Researcher: The target is Mini-ribonuclease 3 from a Thermoanaerobacterales bacterium.

Target sequence: MEEKDPITFVRDTAETLLGDFKRDTNDDNILKEISPLVLAYIGDCVYELFVRTFLVFDKRRKVNEIHDEAVKLVNSGAQAAIIHAIEPQLSEREREVVIKGRNTKSNLPKNTSPMEYRYSTGFEALIGYHYLMGEHDRLNEIFHIILNELDSIEGDIFK

Starting minibinder: DSDDDDDEIERLKRFIRRKMRMAIKALEEYAEANGPKDQEEALEEFQKLLRPVSRAVERLRRAQ

Co-folded model of the target and the binder:
């Protein structure tokens, strides 16, 4: 019986979600045809699922601890900080996706900085982009980069 | 017709979100499980809930 590794489980989850569909188109079709708001909406769901999956398998946690830690990682401020930290490791194509998400108009949540919200939308668009493109390996690479940067930014998130 | 497409996009977005939220609850069941059998059942439910999402994602892409 194999031990559950958080990163492997997250990768397997993405593959399960993507199923059998394959795309022969490059990033250009996604950027031209799919609304950045749709990308961000899906990316929000995917990122939250990855975060909670990681927290369940990273170490023993009670459900309320999973919730409390997840909120620290999925709020718009955290996402904005993450995208700023990982930006040097993004490709030109990925930066274009982030910019498209940042520039998209949407309703501002109460008590959220407009710039913070725009950056968080760009972050979510990036996640949704790779998910919808079926780019499982790159999505998992980005998640590893995020986890490494969260350890640097938030300190003891992984104790 | 763009109005019909917008309705389908919204419905697919909500379906995907709902399934992912239900899958998160299955992860919580895994975290509370009292043994390998109950853990396995929770993970099977998690995967079952996510399986229809891929078709919904494909339809969402085509509805654009």
């Amino acid at each position: 019986m194999e031990e559950k590794d958080p990163i492997t489980f997250v990768r397997d989850t993405a593959e399960t979600l993507l199923g059998d569909f394959k795309r022969d188109t490059n990033d250009d079709n996604i950027l031209k045809e799919i609304s950045p708001l749709v990308l961000a909406y899906i990316g929000d769901c995917v990122y939250e699922l990855f975060v909670r999956t990681f927290l369940v398998f990273d170490k023993r946690r009670k459900v309320n601890e999973i919730h409390d830690e997840a909120v620290k990682l999925v709020n718009s401020g955290a996402q904005a900080a993450i995208i700023h930290a990982i930006e040097p490791q993004l490709s030109e194509r990925e930066r274009e996706v982030v910019i498209k998400g940042r520039n998209t108009k949407s309703n501002l949540p109460k008590n959220t900085s407009p710039m913070e919200y725009r950056y968080s939308t760009g972050f979510e668009a990036l996640i949704g982009y790779h998910y919808l493109m079926g780019e499982h390996d790159r999505l998992n690479e980005i998640f590893h980069i995020i986890l490494n940067e969260l350890d640097s930014i938030e300190g003891d998130i992984f104790k | 017709d763009s109005d019909d497409d917008d309705d389908e996009i919204e419905r697919l977005k909500r379906f995907i979100r709902r399934k992912m939220r239900m899958a998160i609850k299955a992860l919580e069941e895994y975290a509370e499980a009292n043994g390998p059998k109950d853990q396995e059942e929770a993970l099977e439910e998690f995967q079952k809930l996510l399986r229809p999402v891929s078709r919904a994602v494909e339809r969402l892409r085509r509805a654009q």

Modeller: All structures and effects on binding discussed here are computed rather than measured.

Researcher: The first candidate is I24Y. In the binder's first helix, I24 rests against target E48, L49 and R52. What does tyrosine do there?

Modeller: The predicted effect is negative, so the starting design remains the current lead. Y24 meets the same residues, but contacts shift elsewhere. Binder I16 loses target I42 while binder V57 gains it, binder R17 loses target C45, and binder M20 trades target V46 for L49. The ring may be accommodated at its neighbours' expense.

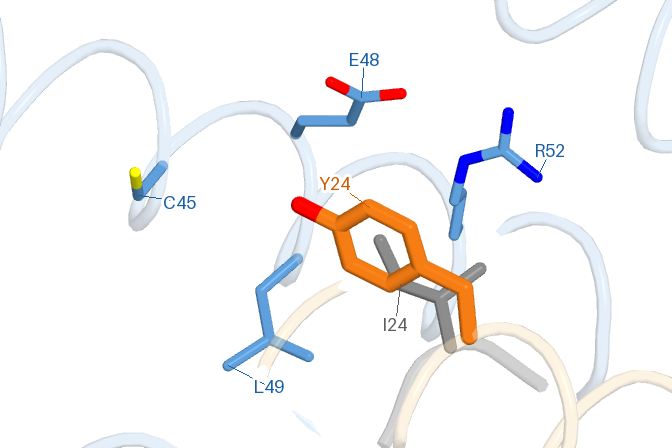
I24Y is shown with the old side chain in gray, the new one in orange, and target C45, E48, L49 and R52 in blue. The close-ups each come from a single predicted structure, whose polar contacts are dashed; the text counts only contacts that most of the models share.

Researcher: One turn along, binder E28 touches target V63. What about E28D?

Modeller: It is expected to reduce affinity. D28 still touches V63, but binder M20 loses target V46. The charge is unchanged, so the shorter reach may be responsible.

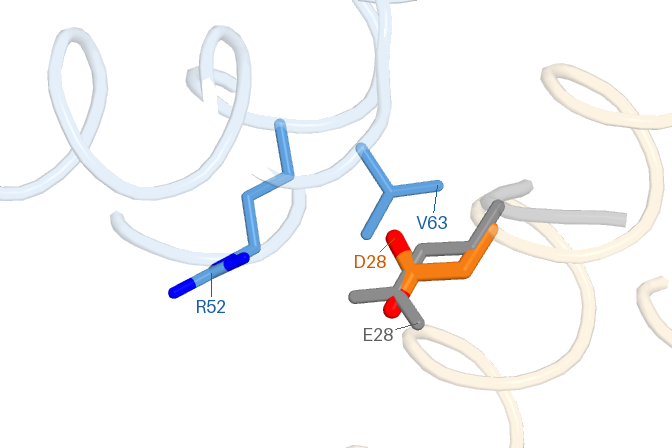
E28D is shown with target R52 and V63.

Researcher: Binder M20, also in the first helix, lies against target L17, C45, V46 and Y131. How does M20F fare?

Modeller: It is predicted to be beneficial and becomes the current lead. F20 keeps L17, C45 and V46 and exchanges Y131 for target L49, although binder Q64 loses its hydrogen bond to the backbone of target S35. A rigid, nonpolar ring probably fills this hydrophobic patch better than flexible methionine.

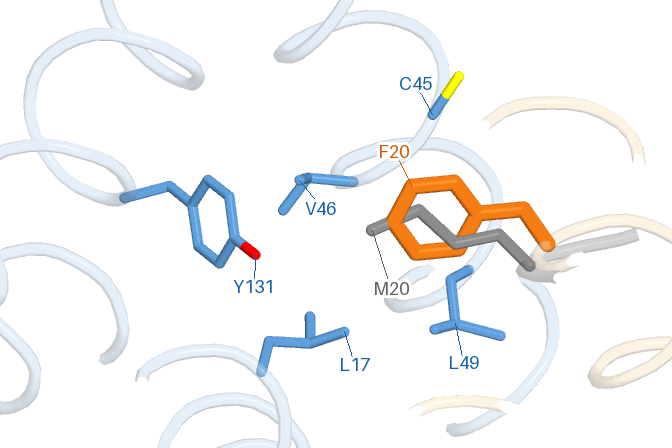
M20F is shown among target L17, C45, V46, L49 and Y131.

Researcher: And F20Y, which adds a hydroxyl to the ring in that patch?

Modeller: That candidate is expected to be a much weaker binder, so F20 stays. Y20 keeps target C45 and V46 and hydrogen-bonds to Y131, but loses L17 and L49. Elsewhere, binder Q47 gains target T16. Satisfying the hydroxyl may pull the ring away from both leucines.

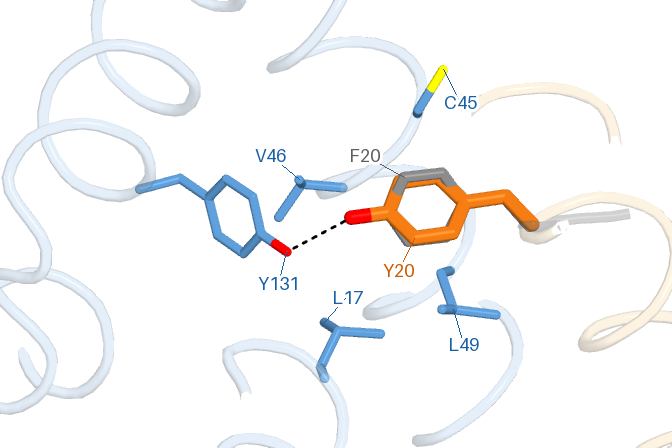
F20Y is shown among target L17, C45, V46, L49 and Y131.

Researcher: In the binder's second helix, V53 only grazes target L17 and Y131. What happens with V53Y?

Modeller: The predicted effect is strongly negative. No reliable bound arrangement emerges, so there are no new contacts to interpret. Tyrosine may simply be too large for the space.

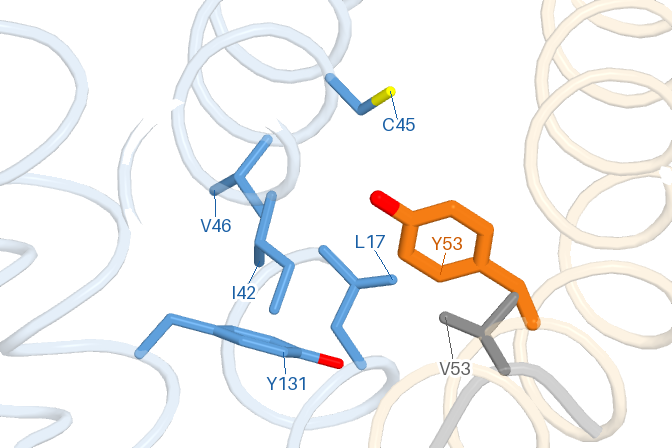
V53Y is shown with target L17, I42, C45, V46 and Y131.

Researcher: Binder A31, late in the first helix, makes slight contact with target V56, R60, R61 and I66. What about A31R?

Modeller: It is predicted to be highly deleterious, and the binder cannot be placed with confidence. A long, positive side chain could be crowded there or repelled by the target's arginines.

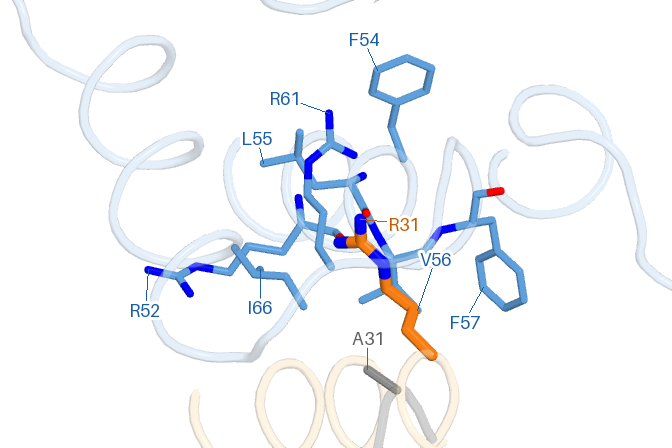
A31R is laid onto the earlier design's pose, near target R52, V56, F57, R61 and I66.

Researcher: At the binder's tail, Q64 now just brushes target E33, S35 and V38. How does Q64E compare?

Modeller: Expect a weaker binder. E64 settles against V38, but its negative charge may be unwelcome near E33.

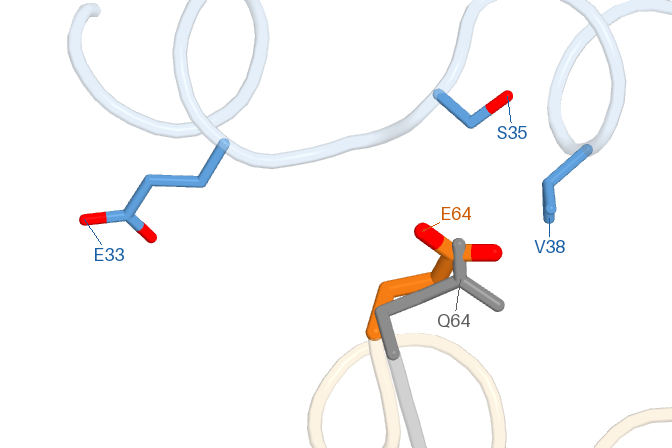
Q64E is shown with target E33, S35 and V38.

Researcher: I24Y comes up again, now with F20 present. Here binder I24 contacts target E48 and R52. What is the prediction?

Modeller: This time it is expected to enhance affinity, and the current lead now carries F20 and Y24. The tyrosine lies against target E48, L49 and R52 and hydrogen-bonds to the backbone of C45. Binder E28 and E58 gain salt bridges to target R52 and R23 respectively, while binder V57 loses target F21. Only M20F separates this candidate from the earlier I24Y, so the effect depends on position 20. Phenylalanine may seat the helix so that the hydroxyl can reach its partner.

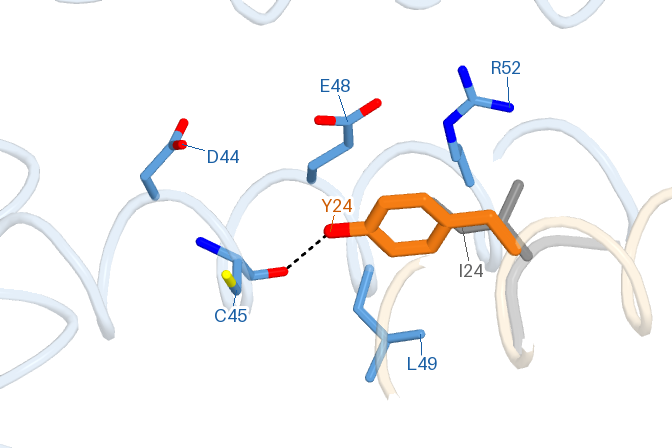
I24Y is shown with target D44, C45, E48, L49 and R52.

Researcher: Binder Q47, in the second helix, scarcely reaches target T16. What does Q47R do?

Modeller: The predicted effect is positive, and R47 joins F20 and Y24 in the current lead. Arginine makes fuller contact with T16, though it also approaches the positive charge of target K4. The added packing from its longer side chain plausibly outweighs that repulsion.

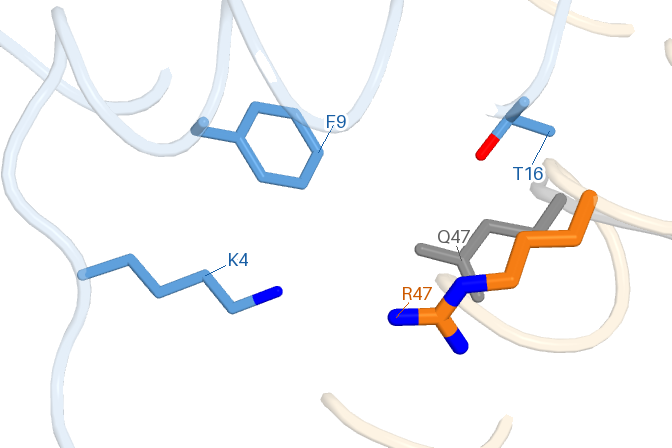
Q47R is shown with target K4, F9 and T16.

Researcher: Near the end of that helix, binder R61 forms a salt bridge with target E33, touches I34 and sits close to the like-charged R23. What about R61L?

Modeller: The substitution is predicted to be deleterious. L61 contacts target I34 and L132, but the salt bridge is gone. Binder R17, V57 and L60 also lose target C45, L132 and I42 respectively. The new hydrophobic contact apparently does not cover those losses.

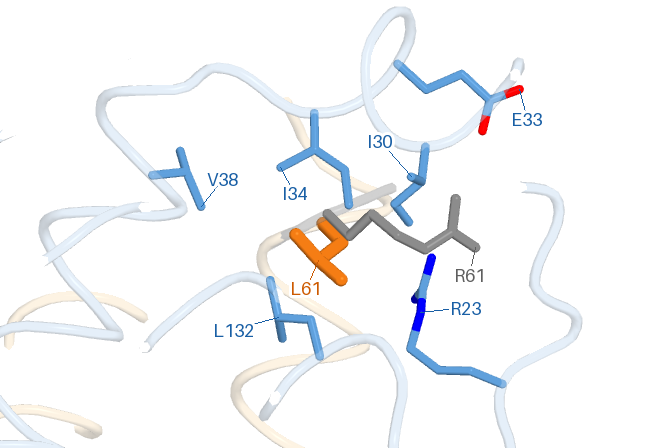
R61L is shown with target R23, E33, I34 and L132.

Researcher: In the first helix, binder R17 lies along target Y41 and C45 and pairs its charge with D44. How does R17W fare?

Modeller: It is expected to reduce affinity sharply. W17 loses all of those partners and touches target E48 instead. On the second helix, binder S54, V57 and L60 lose target F21, L132 and I42 respectively. Replacing the salt bridge with a bulky ring probably shifts the whole binder.

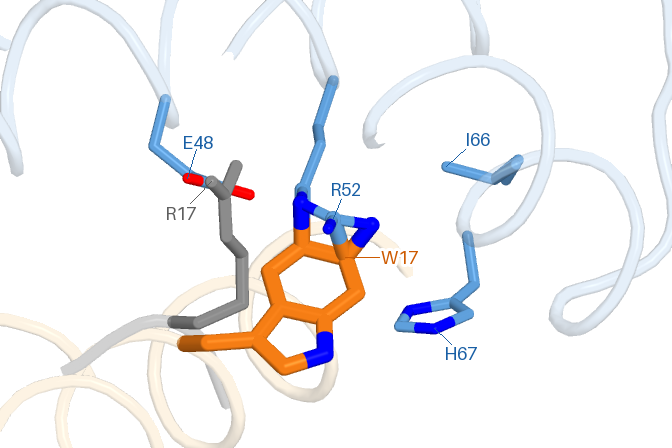
R17W is shown with the old binder laid onto the new pose, near target E48, R52, I66 and H67.

Researcher: Further along the first helix, binder L27 rests on target R52 and T53. What does L27Q give?

Modeller: A much weaker binder is expected, and its position on the target is uncertain. Glutamine is similar in size but polar, which suggests that leucine's nonpolar surface matters here.

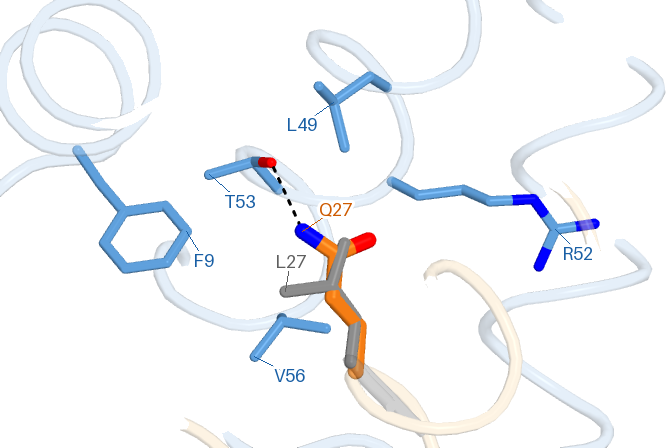
L27Q is shown with target F9, L49, R52, T53 and V56.

Researcher: Binder K13, early in the same helix, leans on target Y41 and hydrogen-bonds to it through its own backbone. And K13F?

Modeller: The predicted effect is strongly negative. F13 keeps both interactions with Y41, while binder R17 loses target C45, and binder R47 and L50 lose target T16. The local contacts do not explain so large a drop, though the distant losses hint at altered seating.

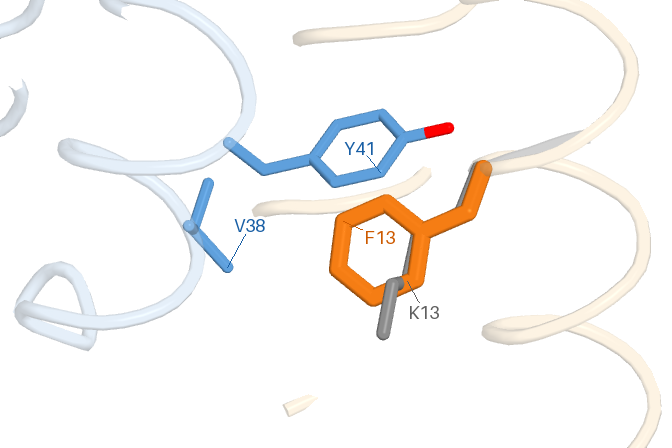
K13F is shown beside target V38 and Y41.

Researcher: R61E reverses the charge of the binder arginine that pairs with target E33, touches I34 and neighbours R23. What follows?

Modeller: It is expected to reduce affinity. E61 keeps I34 and forms a salt bridge with R23, but gives up the one with E33, and binder Q64 loses target I34. The original pairing seems to be worth more.

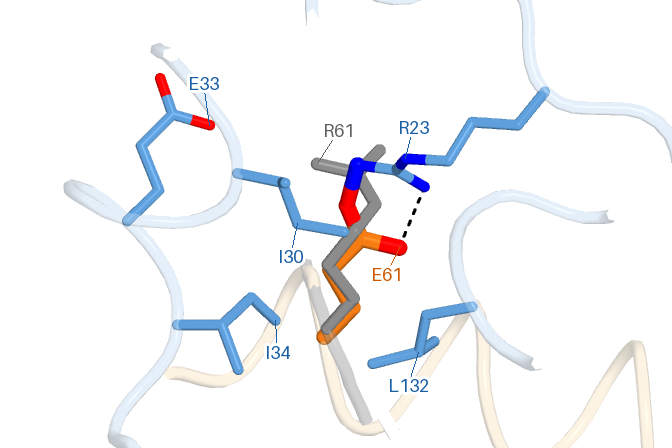
R61E is shown with target R23, I30, E33, I34 and L132.

Researcher: What about R61S, putting a small polar residue among those same target neighbours?

Modeller: That is predicted to be highly deleterious. S61 retains only target I34. Like leucine and glutamate, it loses the bridge to target E33, but it gains nothing in exchange, which may explain the larger penalty.

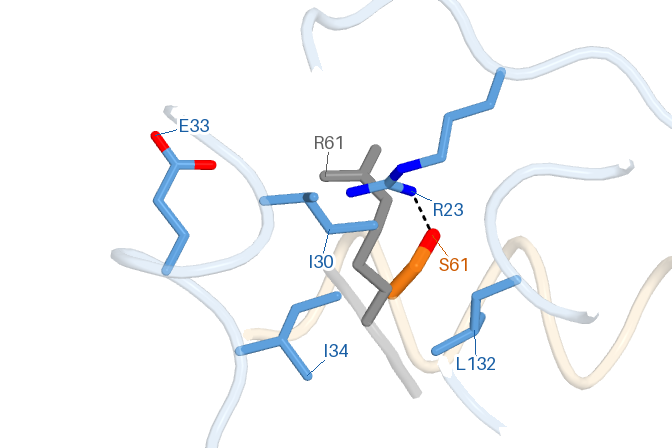
R61S is shown with target R23, I30, E33, I34 and L132.

Researcher: In the current lead, binder V53 sits against target L17. How does V53I compare?

Modeller: It is predicted to be neutral, so valine stays. I53 keeps L17, and binder R51 gains a salt bridge to target D20, while binder R47, L50 and S54 lose target T16, L49 and F21 respectively. There appears to be room for one more carbon, with gains and losses roughly cancelling.

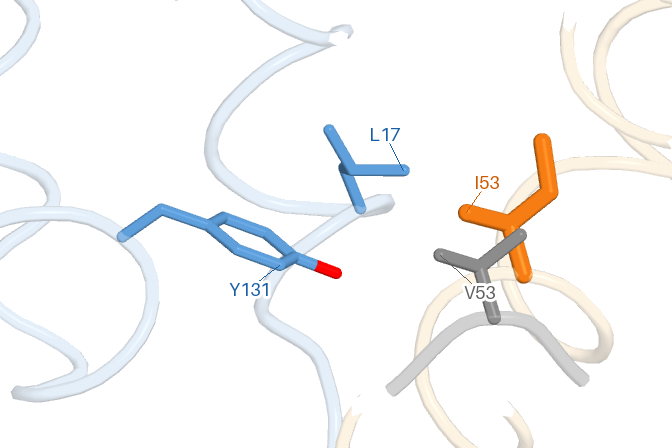
V53I is shown beside target L17 and Y131.

Researcher: Binder Y24 contacts target E48, L49 and R52 and bonds to the C45 backbone. What does Y24D do?

Modeller: The predicted effect is strongly negative. D24 touches R52 and forms a salt bridge with it, but loses the hydrogen bond and the other packing, and puts a negative charge near E48. One charge pair probably cannot replace the ring's reach and surface.

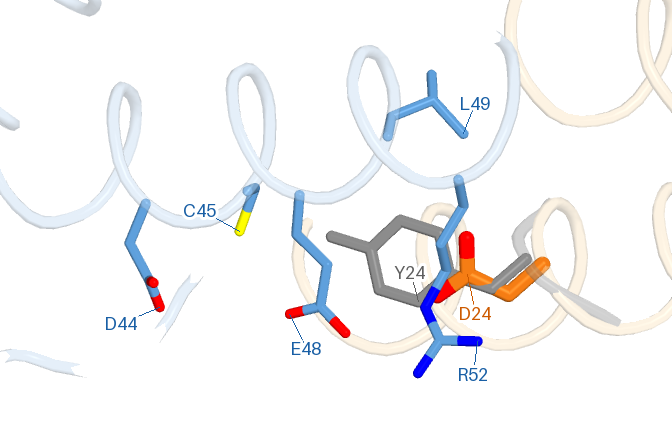
Y24D is shown with target D44, C45, E48, L49 and R52.

Researcher: Which design comes out best overall?

Modeller: The one carrying M20F, I24Y and Q47R. It has a confidently modelled interface and is expected to be a much stronger binder than the starting design.

Final sequence: DSDDDDDEIERLKRFIRRKFRMAYKALEEYAEANGPKDQEEALEEFRKLLRPVSRAVERLRRAQ

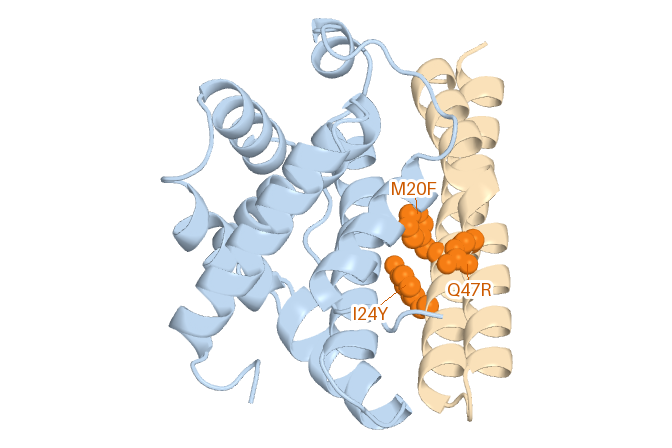
The final complex is shown with the target in pale blue, the binder in pale orange, and the side chains changed by M20F, I24Y and Q47R as orange spheres.

Researcher: What does this target want from a binder?

Modeller: On the binder's first helix, the predictions favor a nonpolar ring at 20 against target L17, C45, V46 and L49. With that phenylalanine present, they favor tyrosine at 24, reaching the target's C45 backbone. Around this pair, they prefer keeping binder K13 on target Y41, binder R17 paired with target D44, binder L27 on target R52 and T53, and glutamate over aspartate at 28.

On the second helix, they favor arginine at 47 against target T16, valine or isoleucine at 53 against target L17, and arginine at 61 paired with target E33. Binder F46, L50, V57 and L60 add hydrophobic contacts, though no candidate tests them.

The predictions argue against a ring hydroxyl at binder position 20, aromatic bulk at 13, 17 or 53, glutamine at 27, arginine at 31, and negative charge at 24, 61 or 64. They also suggest that light contact need not mean spare room, and that a rejected substitution can deserve another look once a neighbour has changed.